Interviewer: How does a binder grip a helical surface where acidic and basic side chains lie among small, greasy patches? That is the problem posed by this DUF47 family protein from a Chlorobiaceae bacterium.

The target sequence is: MRANDLIKTIGNVIVEVDVIRSSLGRNTSDRVHLDNVRDELDTCQRKIVRSFIDENTEDFKKHAAALKEVDKELCRTIDDMKKLTETLANLDRFVSAVGKIVALIV

The starting nanobody is: EVQLVESGGGLVQAGGSLGLSCSASGLEFSIYNMGWYRQAPGKQREFVARISFVGNTDYADTVKGRFTISRDNAKNTVYLQMNSLKPEDTAVYYCSSQYRGEPPYWGQGTLVTVSS

Structure prediction before any mutation:
């Protein structure tokens, strides 16, 4: 996964999170959770867009591979509101994986 | 009811260190982004540091390398370790919960005074 693919993947997840957030009432725990996911992903994406990441390092390859696996599991559940709890857990894993890539920014 | 309670403020000499704590109740702490802000007399409240619900951190340029934010989800507590303090760090320090969809919750603040 290249840095441009990473930026695009984060953007796609933000769109899906925005769709889910719009269907939930403010002040619900799930809405607060999703709002904070959205905010963190936006912050991380902006940092990646404005930076350089060496895609050839073992650390990048490791964290990019981990993100790809989490994205696959997230895609399985994100469109099914009956699986919202599982989607939230997968979103936490996704945000954490993105954060590890951001930590590689020089 | 959401409550954020800061502690650890006080008087410290320039070059010294001080640790602040903020205990949170009435919210599901593990999913909230948390932050510290400060307000000096006659100035607007300014950002100091934040820590995301997954542990990602960010700092104002004026405090980078001197301040460290951390969290302990088991204790519902966020911390601010302040080192190499300067008189310019004198302010009331506020803990906040960061929630995009609503105004953040704020604590009452704790006063930090750095004397030269």
């Amino acid at each position: 996964m290249r840095a441009n693919d990473l930026i695009k993947t984060i953007g796609n997840v933000i769109v899906e999170v925005d769709v889910i957030r719009s269907s939930l009432g403010r002040n619900t725990s799930d809405r607060v959770h999703l709002d904070n996911v959205r905010d963190e992903l936006d912050t991380c994406q902006r940092k990646i867009v404005r930076s350089f990441i060496d895609e050839n390092t073992e650390d990048f390859k490791k964290h990019a591979a981990a993100l790809k696996e989490v994205d696959k599991e997230l895609c399985r559940t994100i469109d099914d509101m009956k699986k919202l709890t599982e989607t939230l857990a997968n979103l936490d894993r996704f945000v954490s994986a993105v954060g590890k890539i951001v930590a590689l920014i020089v | 009811e959401v409550q954020l309670v800061e502690s650890g403020g006080g008087l410290v000499q320039a070059g010294g260190s001080l640790g602040l704590s903020c205990s949170a109740s009435g919210l599901e702490f593990s999913i909230y982004n948390m932050g510290w802000y400060r307000q000096a007399p006659g100035k607007q409240r300014e950002f100091v540091a934040r820590i995301s619900f997954v542990g990602n951190t960010d700092y104002a340029d004026t405090v980078k390398g001197r301040f460290t934010i951390s969290r302990d989800n088991a204790k519902n507590t966020v911390y601010l370790q302040m080192n190499s303090l300067k008189p310019e760090d004198t302010a009331v320090y506020y803990c906040s919960s960061q929630y995009r969809g609503e105004p953040p919750y704020w604590g009452q603040g704790t006063l930090v005074t750095v004397s030269s």

Designer: It has to fit both shape and charge. All structures and outcomes here come from computational comparisons of predicted complexes, not from measurement. Numbering runs sequentially along each chain, without an antibody scheme, and each variant is compared with the working design, the best so far.

Interviewer: Does Val54Trp, in CDR2, make this a weaker binder?

Designer: Yes, it is predicted to be weaker. The binder's Val54 rests against target Val95 and Ser96. With tryptophan the complex cannot be placed reliably, so I can only infer that the large ring lacks room.

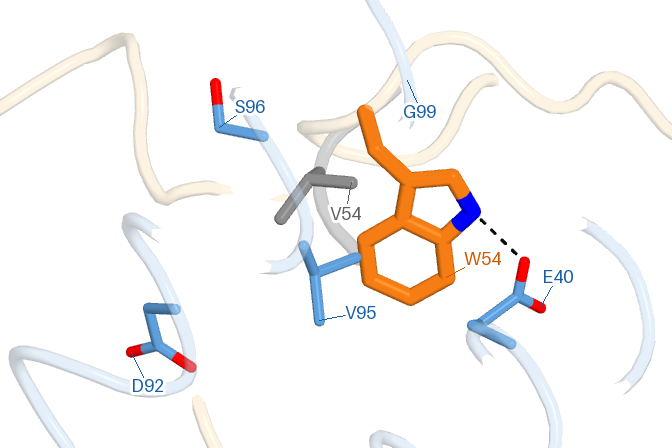
Val54Trp near target Val95 and Ser96, with the old side chain gray, the new one orange and target residues blue. In every panel, a dashed line is a polar contact in that particular model; only those that persist from model to model count as bonds in the text.

Interviewer: Tell me if Ile31Val, in CDR1, compromises binding.

Designer: Yes, predicted binding is compromised. Ile31 lies against target Val32 and His33, and its backbone hydrogen-bonds to Asn36. Valine is a carbon shorter and may cover that patch less well, though its pose is too uncertain to tell.

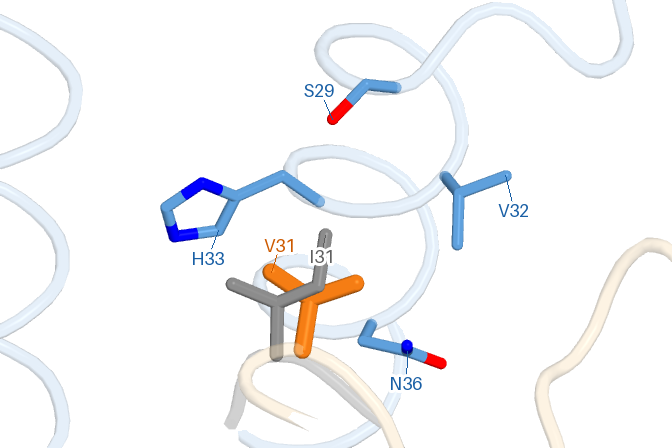
Ile31Val beside target Val32, His33 and Asn36.

Interviewer: Choose one label for Asn56Ser in CDR2: beneficial, detrimental or neutral.

Designer: Detrimental, in the prediction. Asn56 hydrogen-bonds to target Glu40. The shorter serine may not reach, but no dependable pose emerges to check that.

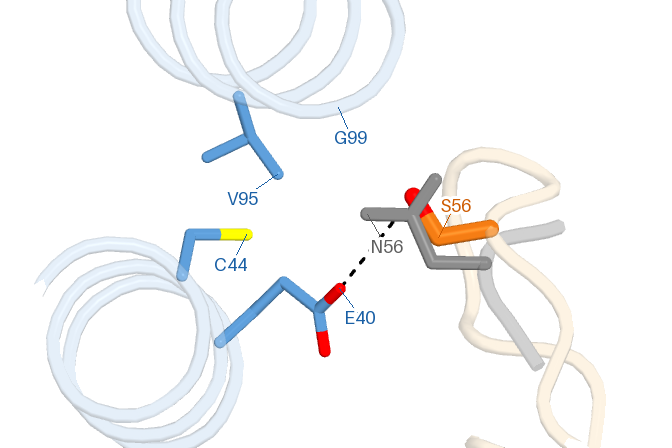
Asn56Ser near target Glu40 and Val95.

Interviewer: Would Ile31His + Arg50Lys + Thr57Leu count as affinity-maturing?

Designer: No, it erodes predicted affinity. It alters the binder's Ile31 contact and, in CDR2, both Arg50's salt bridge to target Glu40 and Thr57, which grazes Lys47. The binding mode becomes uncertain, and no single substitution can be blamed.

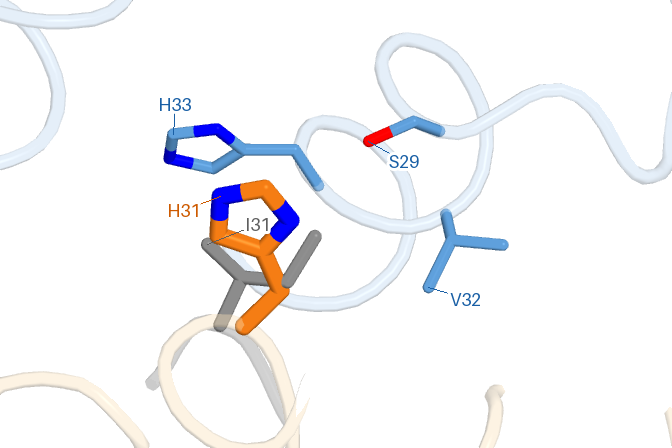
Ile31His beside target Ser29, Val32 and His33.

Interviewer: Is the binder weaker with Gly101Glu, in CDR3?

Designer: Not weaker; far stronger, the prediction says. Gly101 has no lasting contact, whereas glutamate forms a salt bridge with target Arg21. The binder's Asn33, in CDR1, also gains hydrogen bonds to target Asn36, involving backbone on both sides. Pairing with the arginine may help seat the whole binder. This becomes the working design.

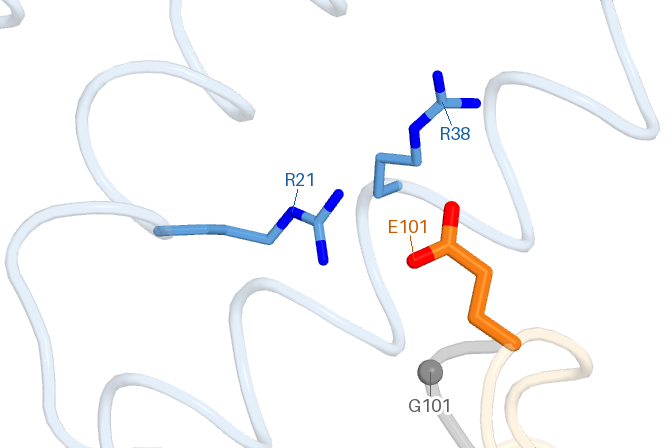
Gly101Glu near target Arg21 and Arg38, with the old binder laid onto the new pose.

Interviewer: Does Phe53Tyr, in CDR2, compromise binding?

Designer: It doesn't; it strengthens predicted binding. Phe53 sits against target His33, Asn36, Val37 and Val95. Tyrosine trades the Val95 contact for Asp92, with which it forms a hydrogen bond. The added hydroxyl seems to suit a greasy patch with an acid at its edge. The binder's Tyr99 also gains a hydrogen bond to target Asp35. Tyr53 is carried forward.

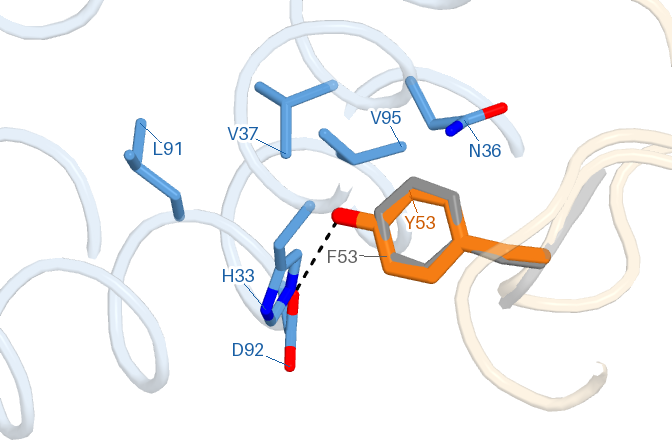
Phe53Tyr among target His33, Asn36, Val37, Asp92 and Val95.

Interviewer: Which label fits Arg100Trp, in CDR3?

Designer: Neutral, as modelled. Arg100 touches target Asp39 and forms a salt bridge with Asp42, but sits near the positive Arg38 and Arg46. Tryptophan lies along Asp35, Arg38, Asp39 and Asp42. Relieving repulsion and adding contact may just offset the lost bridge. Arg100 stays.

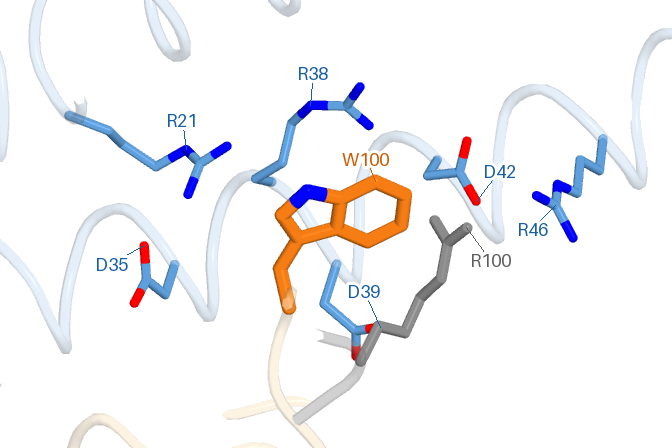
Arg100Trp near target Asp35, Arg38, Asp39, Asp42 and Arg46.

Interviewer: Would Glu28Ser + Ile31Thr + Tyr53Asn mature affinity?

Designer: No, predicted affinity falls sharply. The binder's Glu28, in CDR1, hydrogen-bonds to target Ser29, while Ile31 and Tyr53 flank target His33. All become smaller polar residues, and the model finds no trustworthy arrangement. Lost nonpolar contact is a plausible cause, but the effects cannot be separated.

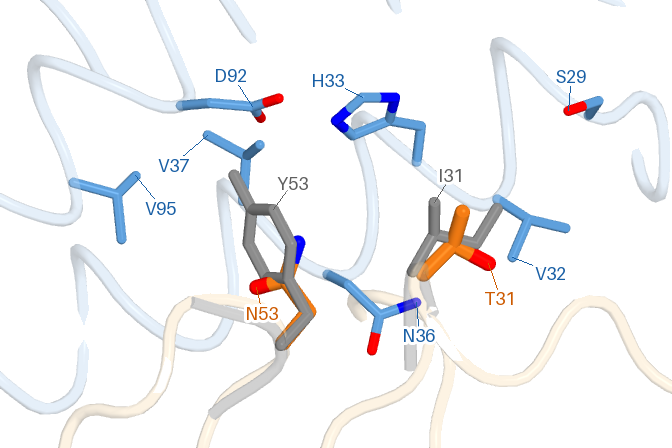
Tyr53Asn and Ile31Thr near target Val32, His33 and Asp92, with the variant laid onto the earlier design's pose.

Interviewer: Does Arg50Tyr make a weaker binder?

Designer: Yes, weaker by prediction. In the working design Arg50 only brushes target Thr43. Tyrosine touches Glu40 and hydrogen-bonds to it, but the binder's Asn33 and Tyr99 lose their hydrogen bonds to target Asp39 and Asp35. The local gain seems to cost more elsewhere, and it removes a positive charge near acidic residues.

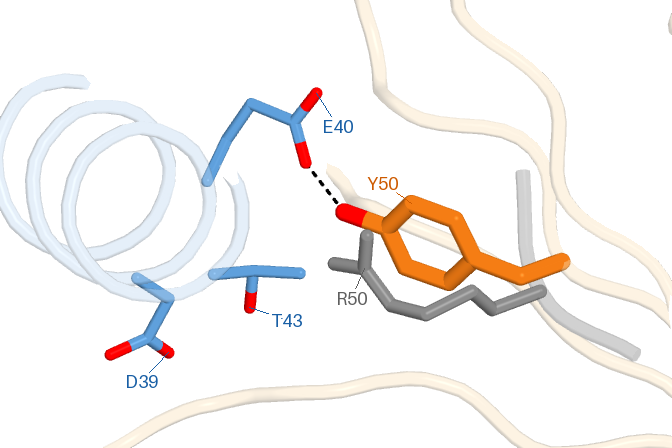
Arg50Tyr near target Asp39, Glu40 and Thr43.

Interviewer: Tell me if Ile31Val + Ser52Asp + Tyr53Leu compromises binding.

Designer: Yes, severely in the prediction, and the pose is unreliable. Ser52, in CDR2, lies against target Glu40, so aspartate could be repelled there. Leucine lacks Tyr53's ring and hydroxyl, and Ile31Val is already unfavorable alone. Any of them may contribute.

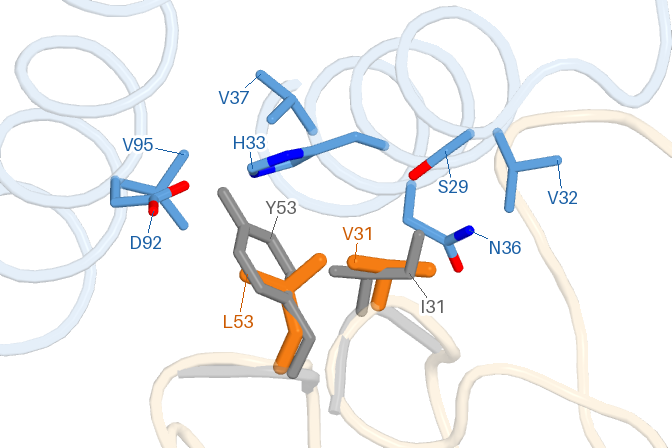
Tyr53Leu and Ile31Val near target Val32, His33 and Asp92, with the variant laid onto the earlier design's pose.

Interviewer: Is Arg50Thr + Tyr99Trp + Arg100Asn beneficial, detrimental or neutral?

Designer: Detrimental, as computed. Neither Thr50 nor Asn100 keeps a regular contact, so the salt bridge to target Asp42 goes unreplaced. In CDR3, Trp99 only skims target Asp35 and Asp39, without Tyr99's hydrogen bond. The combination appears to give up contact for little return.

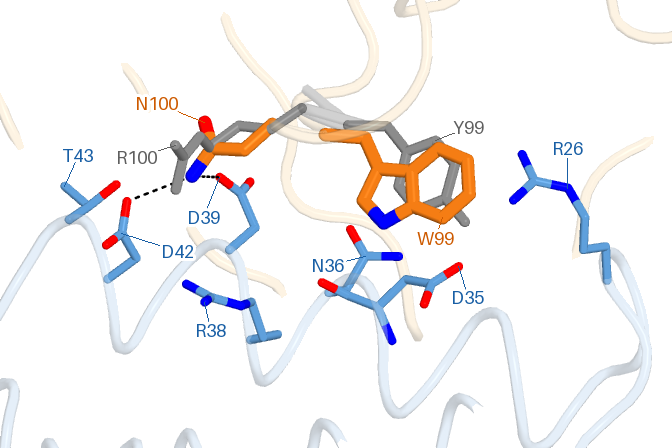
Arg100Asn and Tyr99Trp near target Asp35, Arg38, Asp39 and Asp42.

Interviewer: Would you call Arg100Tyr affinity-maturing?

Designer: No, predicted affinity stays about flat. The ring lies against target Arg21, Asp35, Arg38 and Asp39, and the residue makes a hydrogen bond to Arg38 and a backbone-to-backbone one with Asp35. Against that, the Asp42 salt bridge goes, as does the bond from the binder's Tyr99 to Asp35. These may cancel, and Arg100 remains.

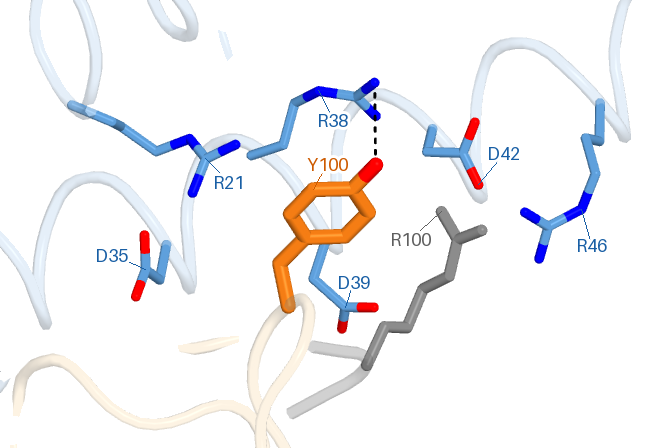
Arg100Tyr near target Arg21, Asp35, Arg38 and Asp39.

Interviewer: Is the binder weaker with Tyr53Trp?

Designer: Yes, it is predicted to be far weaker. Tyrosine fits between target His33, Asn36, Val37 and Asp92. The double ring may be too broad for that space, although the model gives no firm placement to show it.

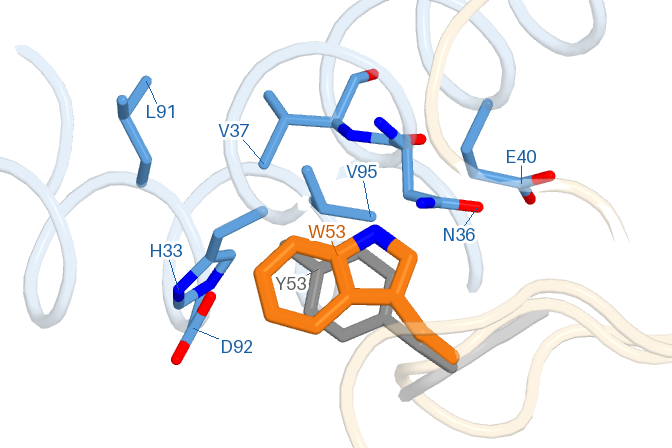
Tyr53Trp near target His33, Asn36, Val37 and Asp92, with the variant laid onto the earlier design's pose.

Interviewer: Does Glu101Ser compromise binding?

Designer: Yes, modelled binding suffers. Here Glu101 forms salt bridges with target Arg21 and Arg31, despite lying near Asp35. Serine offers only a backbone hydrogen bond to Arg26, and the binder's Asn33 loses its bond to target Asp39. Since glycine also does worse than glutamate, the negative charge probably matters.

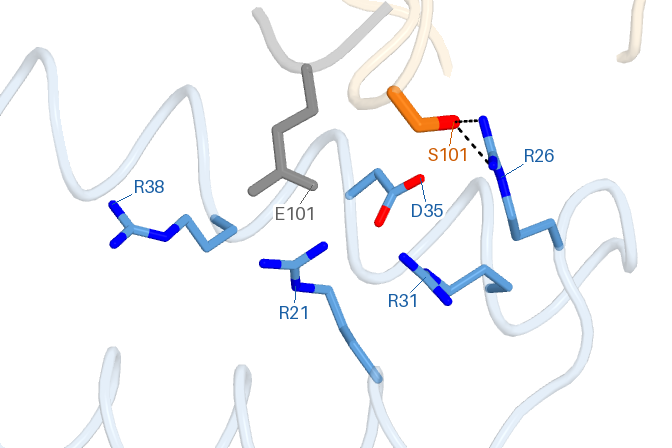
Glu101Ser near target Arg21, Arg26, Arg31 and Asp35.

Interviewer: What label goes on Arg50Lys + Tyr99Glu + Arg100Phe?

Designer: Beneficial, by prediction. Where Arg50 hardly reaches target Thr43, Lys50 hydrogen-bonds to it and forms a salt bridge with Asp39. Phe100 gives up the Asp42 bridge but lies against Arg21, Asp35, Arg38 and Asp39, with a backbone-to-backbone hydrogen bond to Asp35. There are apparent costs: Glu99 replaces a hydrogen bond to Asp35 with a like charge, and the binder's Asn33 loses one of its bonds to target Asn36. The gain belongs to the set, and all three enter the working design.

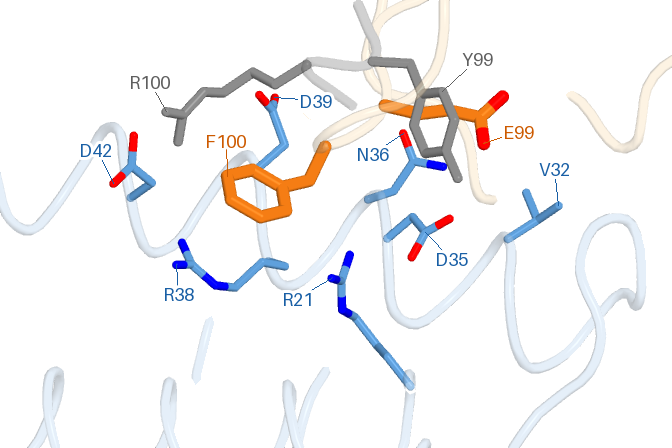
Arg100Phe and Tyr99Glu near target Arg21, Asp35, Arg38 and Asp39.

Interviewer: On this background, would Tyr53Trp mature affinity?

Designer: No, it greatly erodes predicted affinity. This time the pose is interpretable. Tryptophan keeps tyrosine's contacts, including a hydrogen bond to target Asp92, and adds Glu40 and Val95, while the binder's Val54 also reaches Asp92. But the binder's Asn33 loses its contact and backbone hydrogen bonds with target Asn36. I infer that the bulkier ring fits only by displacing its neighbors.

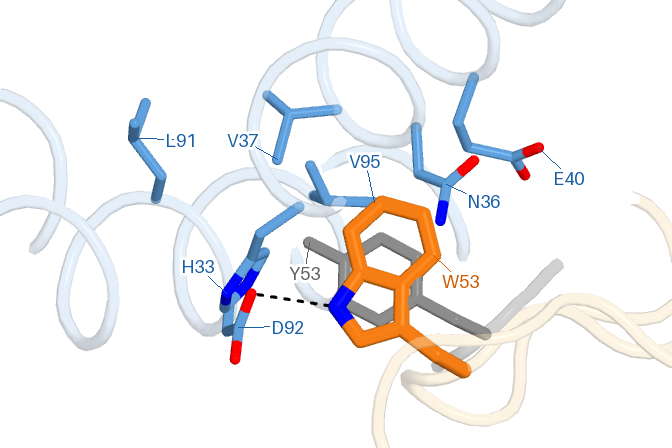
Tyr53Trp among target His33, Asn36, Val37, Glu40, Asp92 and Val95.

Interviewer: Does Phe100Arg make a weaker binder?

Designer: Yes, a weaker one in the model. Arginine regains the salt bridge to target Asp42, but sits near Arg46 and loses the contacts with Arg21, Arg38 and Asp35. A hydrogen bond from the binder's Asn33 to target Asn36 returns, and Lys50 settles against Thr43, apparently without compensating. This isolates Phe100 as helpful alongside Lys50 and Glu99, although tryptophan and tyrosine only match arginine in the earlier background.

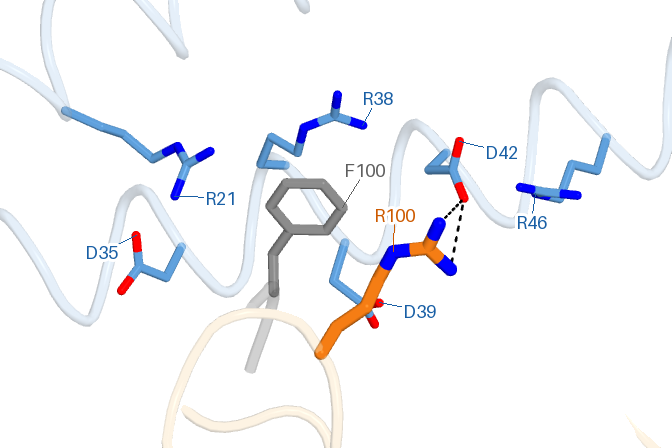
Phe100Arg near target Arg21, Asp35, Arg38, Asp42 and Arg46.

Interviewer: Tell me if Gln98Leu, in CDR3, compromises binding.

Designer: No, predicted binding is essentially intact. Glutamine and leucine both make only glancing contact with target Asn36 and Asp39, which probably explains the indifference. Gln98 stays.

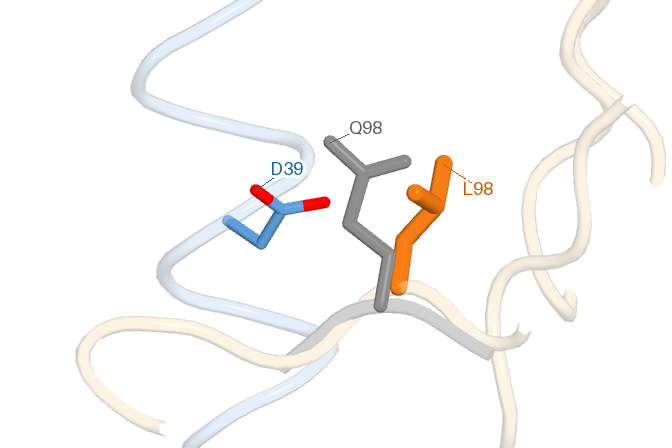
Gln98Leu near target Asp39.

Interviewer: Which design comes out best overall?

Designer: The one carrying Arg50Lys + Phe53Tyr + Tyr99Glu + Arg100Phe + Gly101Glu. Its interface is modelled with confidence, and it is predicted to bind far better than the starting nanobody.

Its sequence is: EVQLVESGGGLVQAGGSLGLSCSASGLEFSIYNMGWYRQAPGKQREFVAKISYVGNTDYADTVKGRFTISRDNAKNTVYLQMNSLKPEDTAVYYCSSQEFEEPPYWGQGTLVTVSS

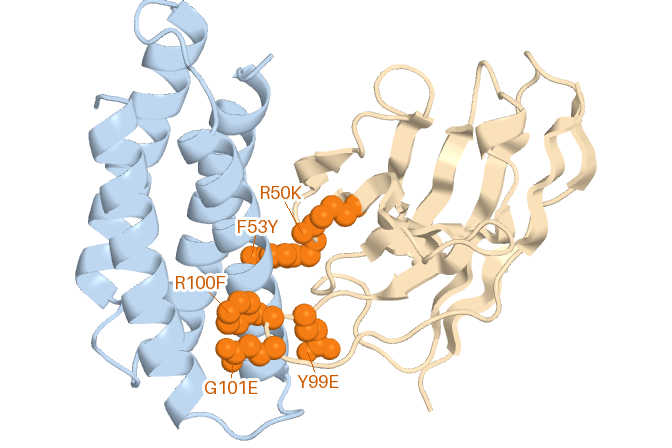
The whole final complex, with the target pale blue, the binder pale orange and side chains that differ from the start as orange spheres.

Interviewer: So what does this target want from a binder?

Designer: The predictions favor charge matched locally. An acid at binder position 101, facing target Arg21, gives the largest gain. In the best design, Glu102 also pairs with target Arg26, Asp58 with Lys47 and Lys50 with Asp39, though those pairs are not tested individually. Glu99, close to target Asp35, has no demonstrated benefit of its own.

They also favor rings of the appropriate size: tyrosine at binder position 53, reaching target Asp92, and, in the final context, phenylalanine at 100, lying against target Arg21 and Arg38. The binder's Ile31 and Val54 cover the nonpolar patches at target Val32 and Val95, while its Asn33 and Asn56 hydrogen-bond to target Asn36 and Glu40.

They disfavor tryptophan at binder positions 53 and 54, tyrosine at 50, shortening Ile31 or Asn56, and removing the charge at 101. Several unfavorable variants also cost Asn33 its hydrogen bonds, so a new contact looks worthwhile only after checking what it disturbs elsewhere.